Editing a minibinder against a YbjN domain-containing protein

The target is a YbjN domain-containing protein from Eubacteriales.

Target sequence: MDKDSLMYGMDVLDEINGALEPIGLTVRKLDAEETQGLPVGLIVPTGENPSFSVTCHVLPTHKDQVSTTFVQLFLPLTEPCPEKLEEMERFAKECNSRFLLGTLFVHQDCLSMKYVTALEPTIALEGAHFQAAVFAFLQQAEEIGKKAQALCRGEITLEQALGESAQ

Starting binder: SEIEARNQKFKDSTEKFAEDALKDNPDLSDDKREEIRDLGSSLIKFIEKNPKKLFLILHMIQIFETLVQVIVQ

Here is the predicted structure of the unmutated complex.
């Protein structure tokens, strides 16, 4: 990635940090050498000892065609659970039909969630817009994460995770 | 150890993903092919330097996969 694209992406992360500050979240930018020259941040609760983190990164656009900026949120919800892959895939499929935003998928044997939004380079990031997206993402991650972790650990069945168990 | 076995799987998966991308896209320029290989090597080094940071490793793998997909489009 050239210097100008990296600088722009770091500026986008700073704008996201400003937009999230009012709701008690901070974007901690990662060292560019650790991220292979990409603008990546971790969305964390403001403070010294964050209880969670969400990856937020600015994807490069096609350098020769369309200048479109993507911002991605990514969060693994479970540890690796190779024994529960089929159950996690089925859980993800059912939940994905119900979500307002974001996608569950199995990644490296972990149930994970992502959300991607596109930005035009000439449009300023709207604070309220990104606050709402992050809030919805975190809310879904909390609700689904508890069930996913229980499913992964064998504490509940797939039917119980979906709310279909003998009630 | 369990951590070493887990991280070896991550490194093997990284190599396979890069190899598959190159095989599936034989028309890539030499610059793009080198970029994919460099991203893979850098991720493997990151895993080796940070063996206990499971969730950060998962984040970096997902970023790597996304970048490769962008390069081949």
């Amino acid at each position: 990635m050239d210097k100008d694209s990296l600088m722009y992406g770091m500026d986008v992360l700073d704008e996201i940090n400003g937009a999230l500050e009012p709701i008690g979240l901070t974007v901690r930018k990662l060292d560019a050498e650790e991220t292979q020259g990409l603008p990546v941040g971790l969305i964390v609760p403001t403070g010294e000892n964050p209880s969670f983190s969400v990856t937020c990164h600015v994807l490069p656009t096609h350098k020769d065609q369309v200048s479109t900026t993507f911002v991605q949120l990514f969060l693994p919800l479970t540890e690796p659970c190779p024994e529960k892959l089929e159950e996690m895939e089925r859980f993800a499929k059912e939940c994905n039909s119900r979500f307002l935003l974001g996608t569950l998928f199995v990644h490296q044997d972990c149930l994970s969630m992502k959300y991607v939004t596109a930005l035009e380079p000439t449009i300023a990031l709207e604070g309220a817009h990104f606050q709402a997206a992050v809030f919805a993402f975190l809310q879904q991650a909390e609700e689904i994460g508890k069930k996913a972790q229980a499913l992964c650990r064998g504490e509940i069945t797939l039917e119980q995770a979906l709310g279909e168990s003998a009630q | 150890s369990e951590i070493e076995a887990r991280n070896q799987k991550f490194k093997d998966s990284t190599e396979k993903f890069a190899e598959d991308a190159l095989k599936d896209n034989p028309d890539l320029s030499d610059d793009k092919r080198e970029e994919i290989r460099d991203l893979g090597s850098s991720l493997i080094k990151f895993i080796e330097k940070n063996p206990k940071k499971l969730f950060l490793i998962l984040h970096m793998i997902q970023i790597f996969e996304t970048l490769v997909q962008v390069i081949v489009q």

All complexes here are modelled, and all binding outcomes are predictions drawn from them, not measurements.

Problem 1. Each step edits the reference, the best binder so far. Estimate whether threonine in place of Gln62 and proline in place of Ile63, both in helix 3, improve, impair or maintain binding.

Solution. They are predicted to impair it. Thr62 still touches target Phe74 but loses glutamine's hydrogen bond to Gln72 and contact with His107. Pro63 keeps isoleucine's target partners, Val40 and His57, though proline may strain the helix.

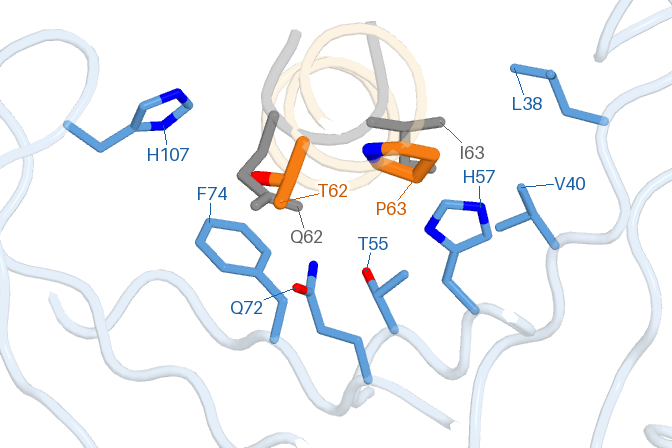
Thr62 and Pro63 near target Gln72, Phe74 and His57, with old side chains gray, new ones orange and target residues blue. Here and below, any dashes link polar atoms that lie close in one sampled model; the description keeps to bonds found in a majority of the models.

Problem 2. State whether aspartate in place of Phe46, in helix 2, is favourable or unfavourable for binding.

Solution. Unfavourable, the prediction says. Phenylalanine only grazes target Glu34, and aspartate grazes Glu33, Glu34 and Gln36. Its negative charge may be unwelcome beside those glutamates.

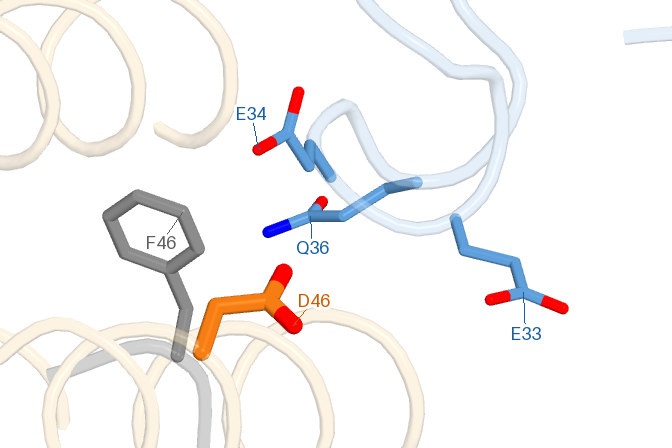
Aspartate in place of Phe46, near target Glu33, Glu34 and Gln36.

Problem 3. Claim: phenylalanine in place of Leu56 and arginine in place of Glu65, both in helix 3, make a better binder. Agree or disagree?

Solution. Disagree; predicted binding is far worse. In the reference, Leu56 brushes target Leu30 and Glu65 hydrogen-bonds to target His107. The variant cannot be placed reliably, so contacts offer no explanation.

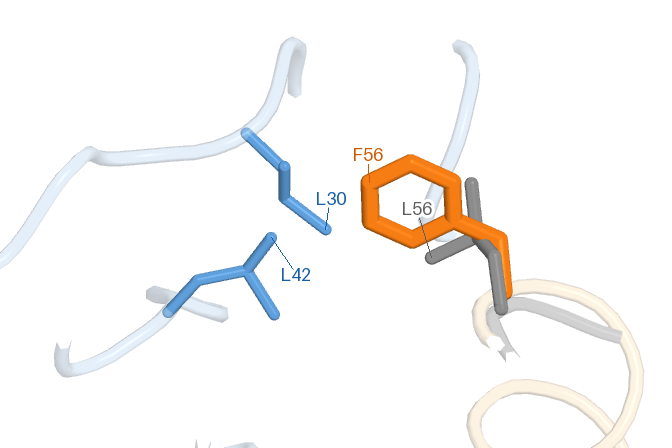
Phenylalanine in place of Leu56, overlaid on the earlier pose near target Leu30 and Leu42.

Problem 4. Do arginine in place of Leu39 and leucine in place of Phe46, both in helix 2, weaken binding?

Solution. No, predicted binding is about unchanged, and the reference stays. Arg39 keeps leucine's contact with target Gln36 and adds hydrogen bonding, without evident benefit. Position 46 still only skims target Glu34.

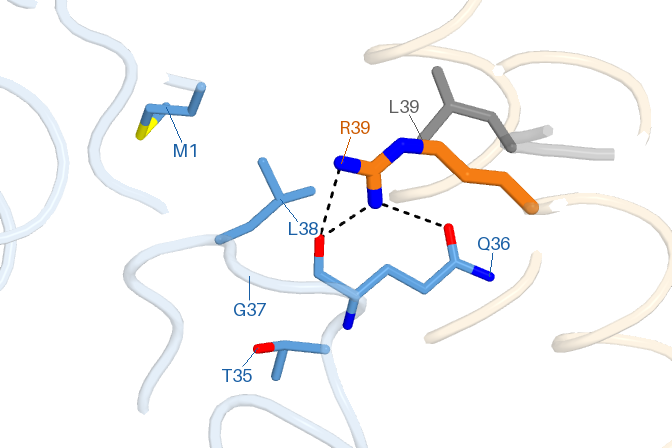
Arginine in place of Leu39, near target Gln36.

Problem 5. Estimate how tryptophan in place of Arg6 and leucine in place of Ser13, both in helix 1, affect binding.

Solution. They likely impair it, by prediction. Trp6 adds target Glu79 to arginine's contact with Pro80, but Leu13 cannot make serine's hydrogen bond to target Gln108. Losing that bond, or a positive charge near Glu79, may be the cost.

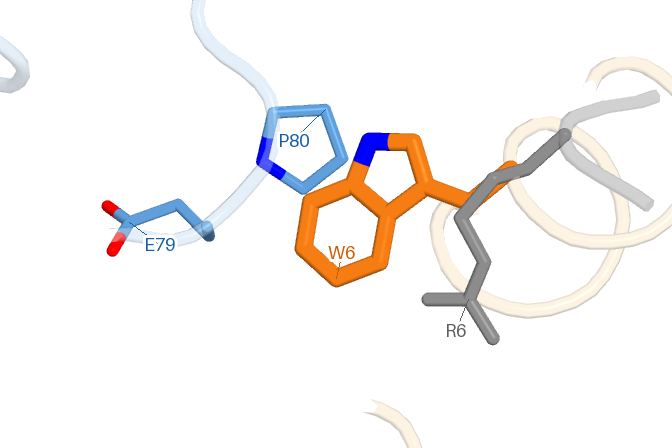
Tryptophan in place of Arg6, beside target Glu79 and Pro80.

Problem 6. State whether isoleucine in place of His59 and tyrosine in place of Ile61, both in helix 3, are favourable or unfavourable.

Solution. They are computed to be unfavourable. Ile59 still touches target Thr55 and Phe74, but loses Pro76 and histidine's hydrogen bond to Thr55. Tyr61 keeps target Gln108 and loses His107. Either edit could be responsible.

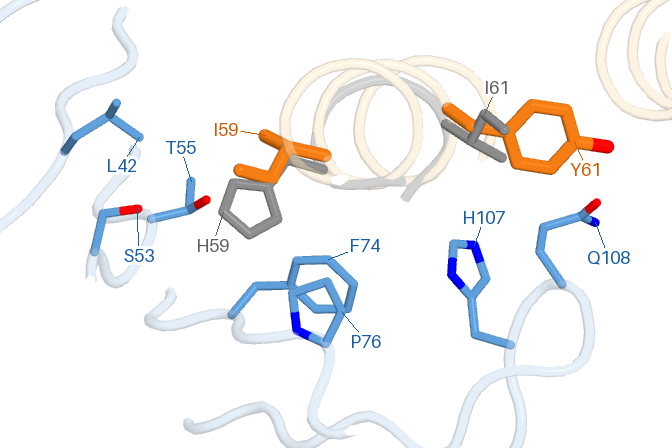
Ile59 and Tyr61 near target Thr55, Phe74, His107 and Gln108.

Problem 7. Claim: alanine in place of Leu39, in helix 2, makes a better binder than the reference. Agree or disagree?

Solution. Agree; it is predicted to bind better and becomes the reference. Alanine still touches target Gln36. Binder Thr66 gains target His57 and binder Leu67 gains Gln36, while binder Gln62 loses target Gln72 and His107. The smaller side chain may let the helices settle differently.

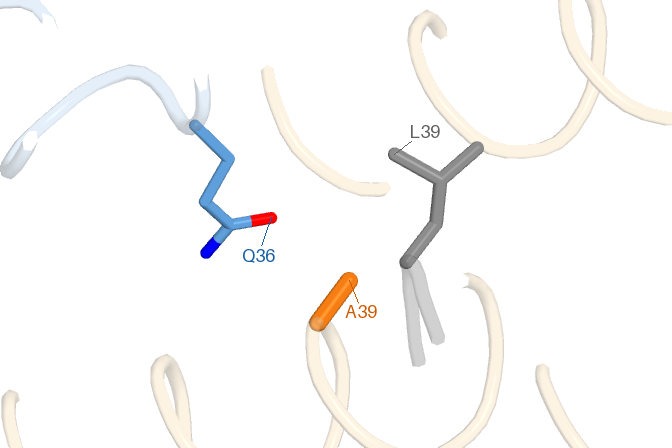
Alanine in place of Leu39, beside target Gln36.

Problem 8. Do leucine in place of Phe55 and glutamine in place of Glu65, both in helix 3, make a weaker binder?

Solution. Yes, far weaker in the prediction. Leu55 keeps target Pro76 but no longer reaches Thr78. Gln65 preserves the hydrogen bond to target His107, so the lost ring or the lost charge may matter.

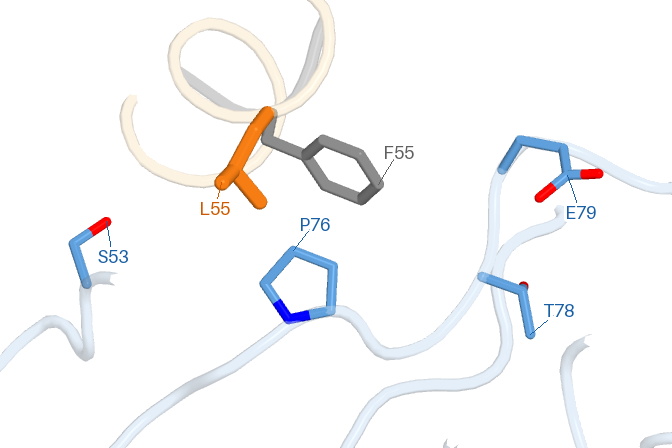
Leucine in place of Phe55, near target Pro76 and Thr78.

Problem 9. Estimate the effect of asparagine in place of Ala39, in helix 2, with tyrosine in place of Glu65.

Solution. A large impairment is predicted. Asn39 loosens the contact with target Gln36. Tyr65 rests against target His107 and moves its hydrogen bond from there to Gln108, perhaps a poor substitute for an acid paired with histidine.

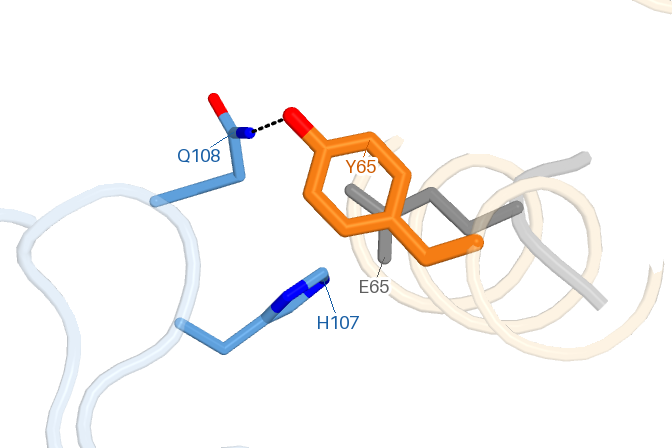
Tyrosine in place of Glu65, beside target His107 and Gln108.

Problem 10. State whether alanine in place of both Ser42 (helix 2) and Leu54 (helix 3) is favourable or unfavourable.

Solution. Unfavourable, as modelled. Position 42 grazes target Gln36 either way. Leu54 lies against target Glu79 and Pro80, whereas alanine holds no lasting contact, which suggests this loop needs a longer side chain.

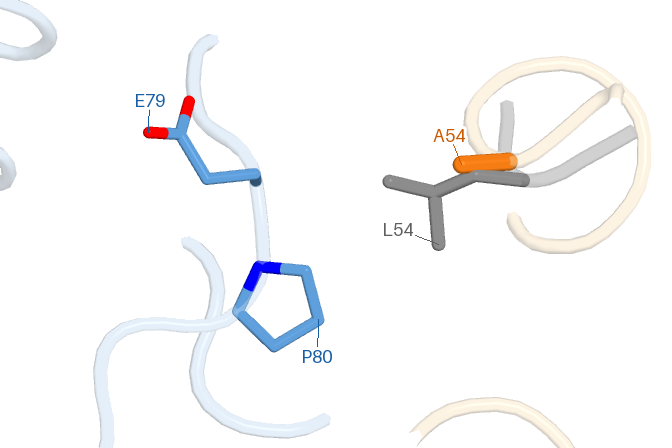
Alanine in place of Leu54, near target Glu79 and Pro80.

Problem 11. Claim: tyrosine in place of Phe10 (helix 1) and phenylalanine in place of Leu67 (helix 3) make a better binder. Agree or disagree?

Solution. Disagree; predicted binding is about equal, and neither edit is kept. Tyr10 retains target Gln108, while Phe67 retains target Leu38 but loses Gln36. New hydrogen bonds to target Gln72 may offset the one binder Ser13 loses.

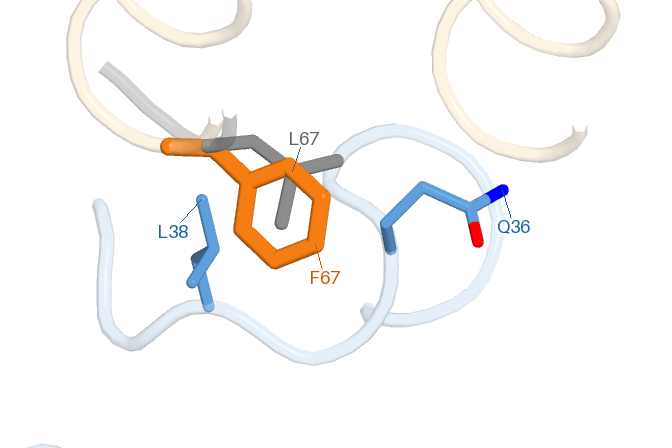
Phenylalanine in place of Leu67, near target Gln36 and Leu38.

Problem 12. Do asparagine in place of Ile61 and serine in place of Gln62, in helix 3, weaken binding?

Solution. Yes, predicted binding is much weaker. Ser62 still touches target Phe74. Asn61 hydrogen-bonds to target His107 and Gln108, where isoleucine offered a nonpolar surface. Those bonds may not repay the cost of stripping water from polar groups.

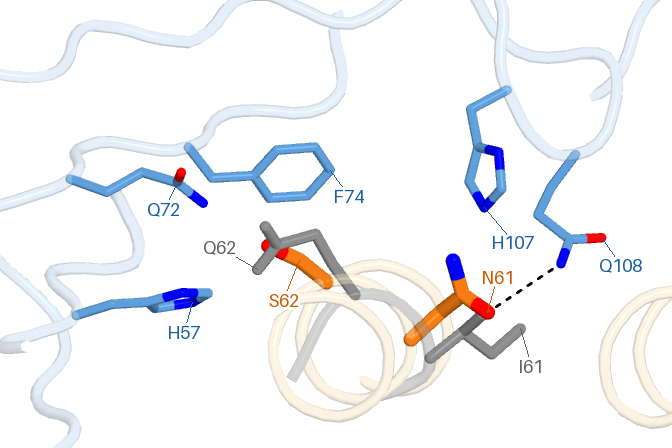
Asn61 and Ser62 near target Phe74, His107 and Gln108.

Problem 13. Estimate how aspartate in place of Glu65 and leucine in place of Thr66, in helix 3, affect binding.

Solution. They are expected to impair it. Asp65 keeps the charge and the hydrogen bond to target His107. Leu66 trades threonine's target partners, His57 and Leu59, for Thr55. Either the shorter acid or the bulkier leucine may fit poorly.

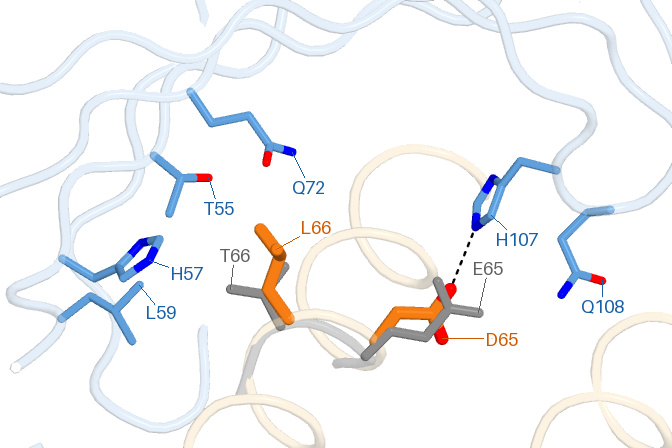
Asp65 and Leu66 near target Thr55, His57, Leu59 and His107.

Problem 14. State whether tyrosine in place of Gln62, in helix 3, is favourable or unfavourable.

Solution. Neither; the prediction looks neutral, so the reference stands. Glutamine touches only target Phe74, while tyrosine also reaches Phe105 and His107 and hydrogen-bonds to Gln72. Binder Phe55 loses target Thr78, but the contacts do not clearly explain the tie.

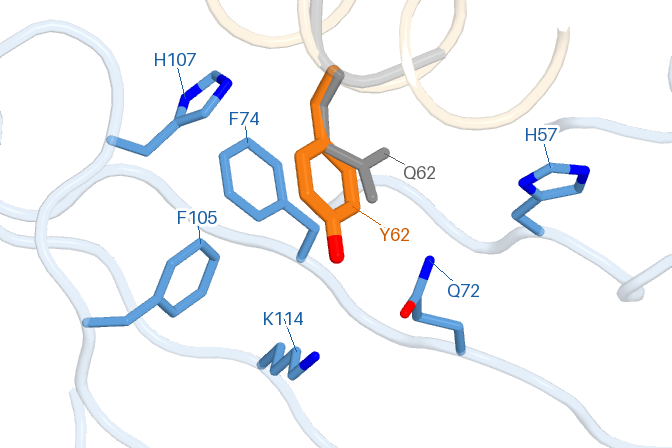
Tyrosine in place of Gln62, among target Gln72, Phe74, Phe105 and His107.

Problem 15. Claim: phenylalanine in place of Gln62 and threonine in place of Ile63, in helix 3, make a better binder. Agree or disagree?

Solution. Agree; predicted binding improves, and both edits enter the reference. Phe62 extends beyond target Phe74 to His57, Gln72, Phe105 and His107, a ring-rich patch that plausibly suits it. Thr63 leaves target Val40 and Thr55, touches Thr35 and hydrogen-bonds to His57. Since tyrosine alone gave no gain, the ring cannot simply take the credit.

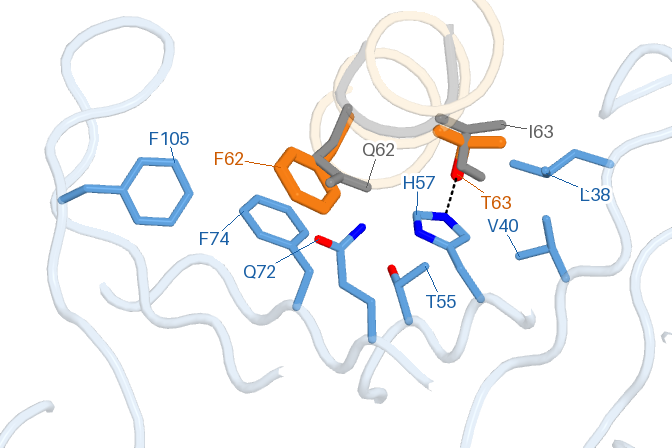
Phe62 and Thr63 near target His57, Gln72, Phe74 and Phe105.

Problem 16. Do tryptophan in place of Phe55 and glutamine in place of Leu67, both in helix 3, make a weaker binder?

Solution. No, a stronger one is predicted, and it becomes the reference. Trp55 keeps target Pro76 and Thr78 and adds Glu79. Gln67 keeps target Leu38 but loses Gln36. The broader ring may cover the loop better, though neither edit is tested alone.

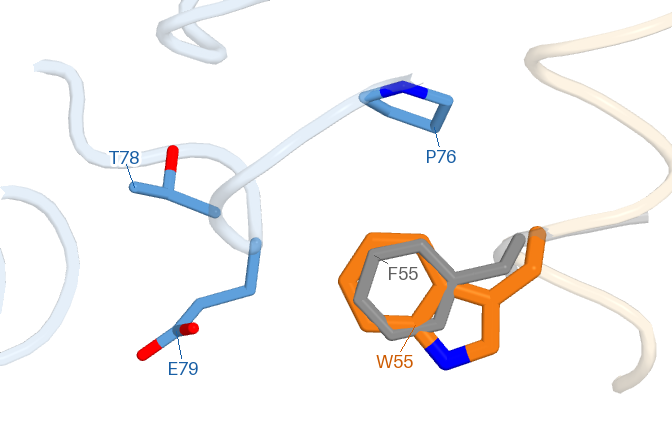
Tryptophan in place of Phe55, beside target Pro76, Thr78 and Glu79.

Problem 17. Estimate whether valine in place of Ile61, in helix 3, improves, impairs or maintains binding.

Solution. It is predicted to maintain it, and the reference keeps isoleucine. Both residues lie against target His107 and Gln108, so a slightly smaller branched, nonpolar side chain seems sufficient.

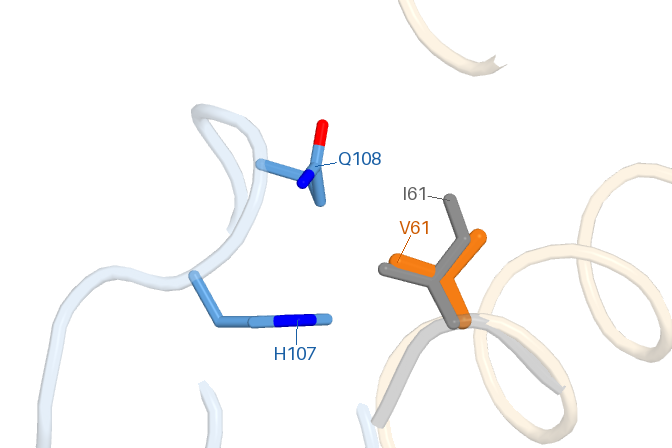
Valine in place of Ile61, beside target His107 and Gln108.

Problem 18. State whether isoleucine in place of Phe46 (helix 2) and lysine in place of Glu65 are favourable or unfavourable.

Solution. Strongly unfavourable, by prediction. Position 46 stays peripheral, skimming target Glu33 as well as Glu34. Lys65 touches target His107 but loses the hydrogen bond, making the charge reversal the likelier cause.

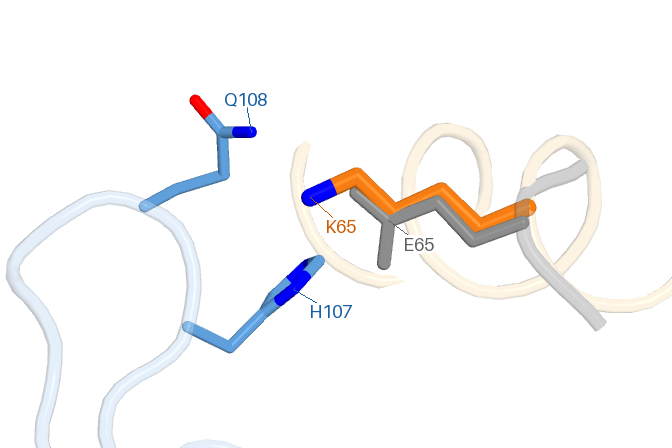
Lysine in place of Glu65, beside target His107 and Gln108.

The best design comes from step 16 and carries Ala39, Trp55, Phe62, Thr63 and Gln67. It is predicted to bind far better than the starting binder, with a confidently modelled interface.

Final binder: SEIEARNQKFKDSTEKFAEDALKDNPDLSDDKREEIRDAGSSLIKFIEKNPKKLWLILHMIFTFETQVQVIVQ

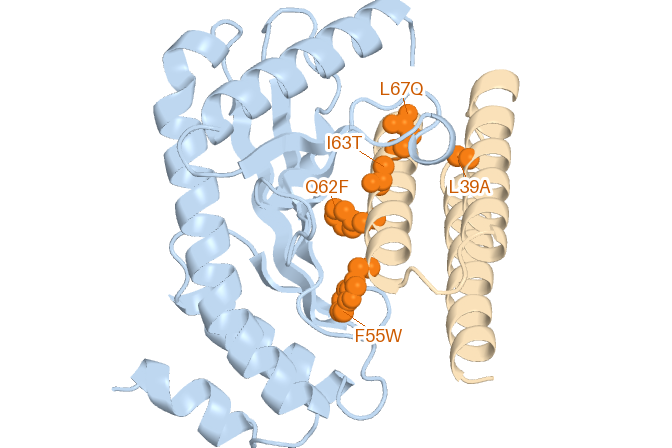
The final complex, with the target pale blue, the binder pale orange and changed side chains as orange spheres.

The predictions favour an interface carried by binder helix 3. They favour a large aromatic at 55 over target Pro76 to Glu79, leucine at 54 against Pro80, and histidine at 59 bonding to Thr55. Position 61 suits isoleucine or valine against target His107 and Gln108. Phenylalanine at 62, against target Phe74 and Phe105, does well paired with threonine at 63, and threonine at 66 bonds to target Gln72. Outside this helix, they favour alanine at 39 and keeping Arg6 and Ser13.

Glutamate at 65, facing target His107, looks worth preserving: every variant replacing it fares worse, although each carries another edit. The predictions also discourage an acid at 46 and, with the same caution about paired edits, proline at 63, alanine at 54 and small polar residues at 61 and 62.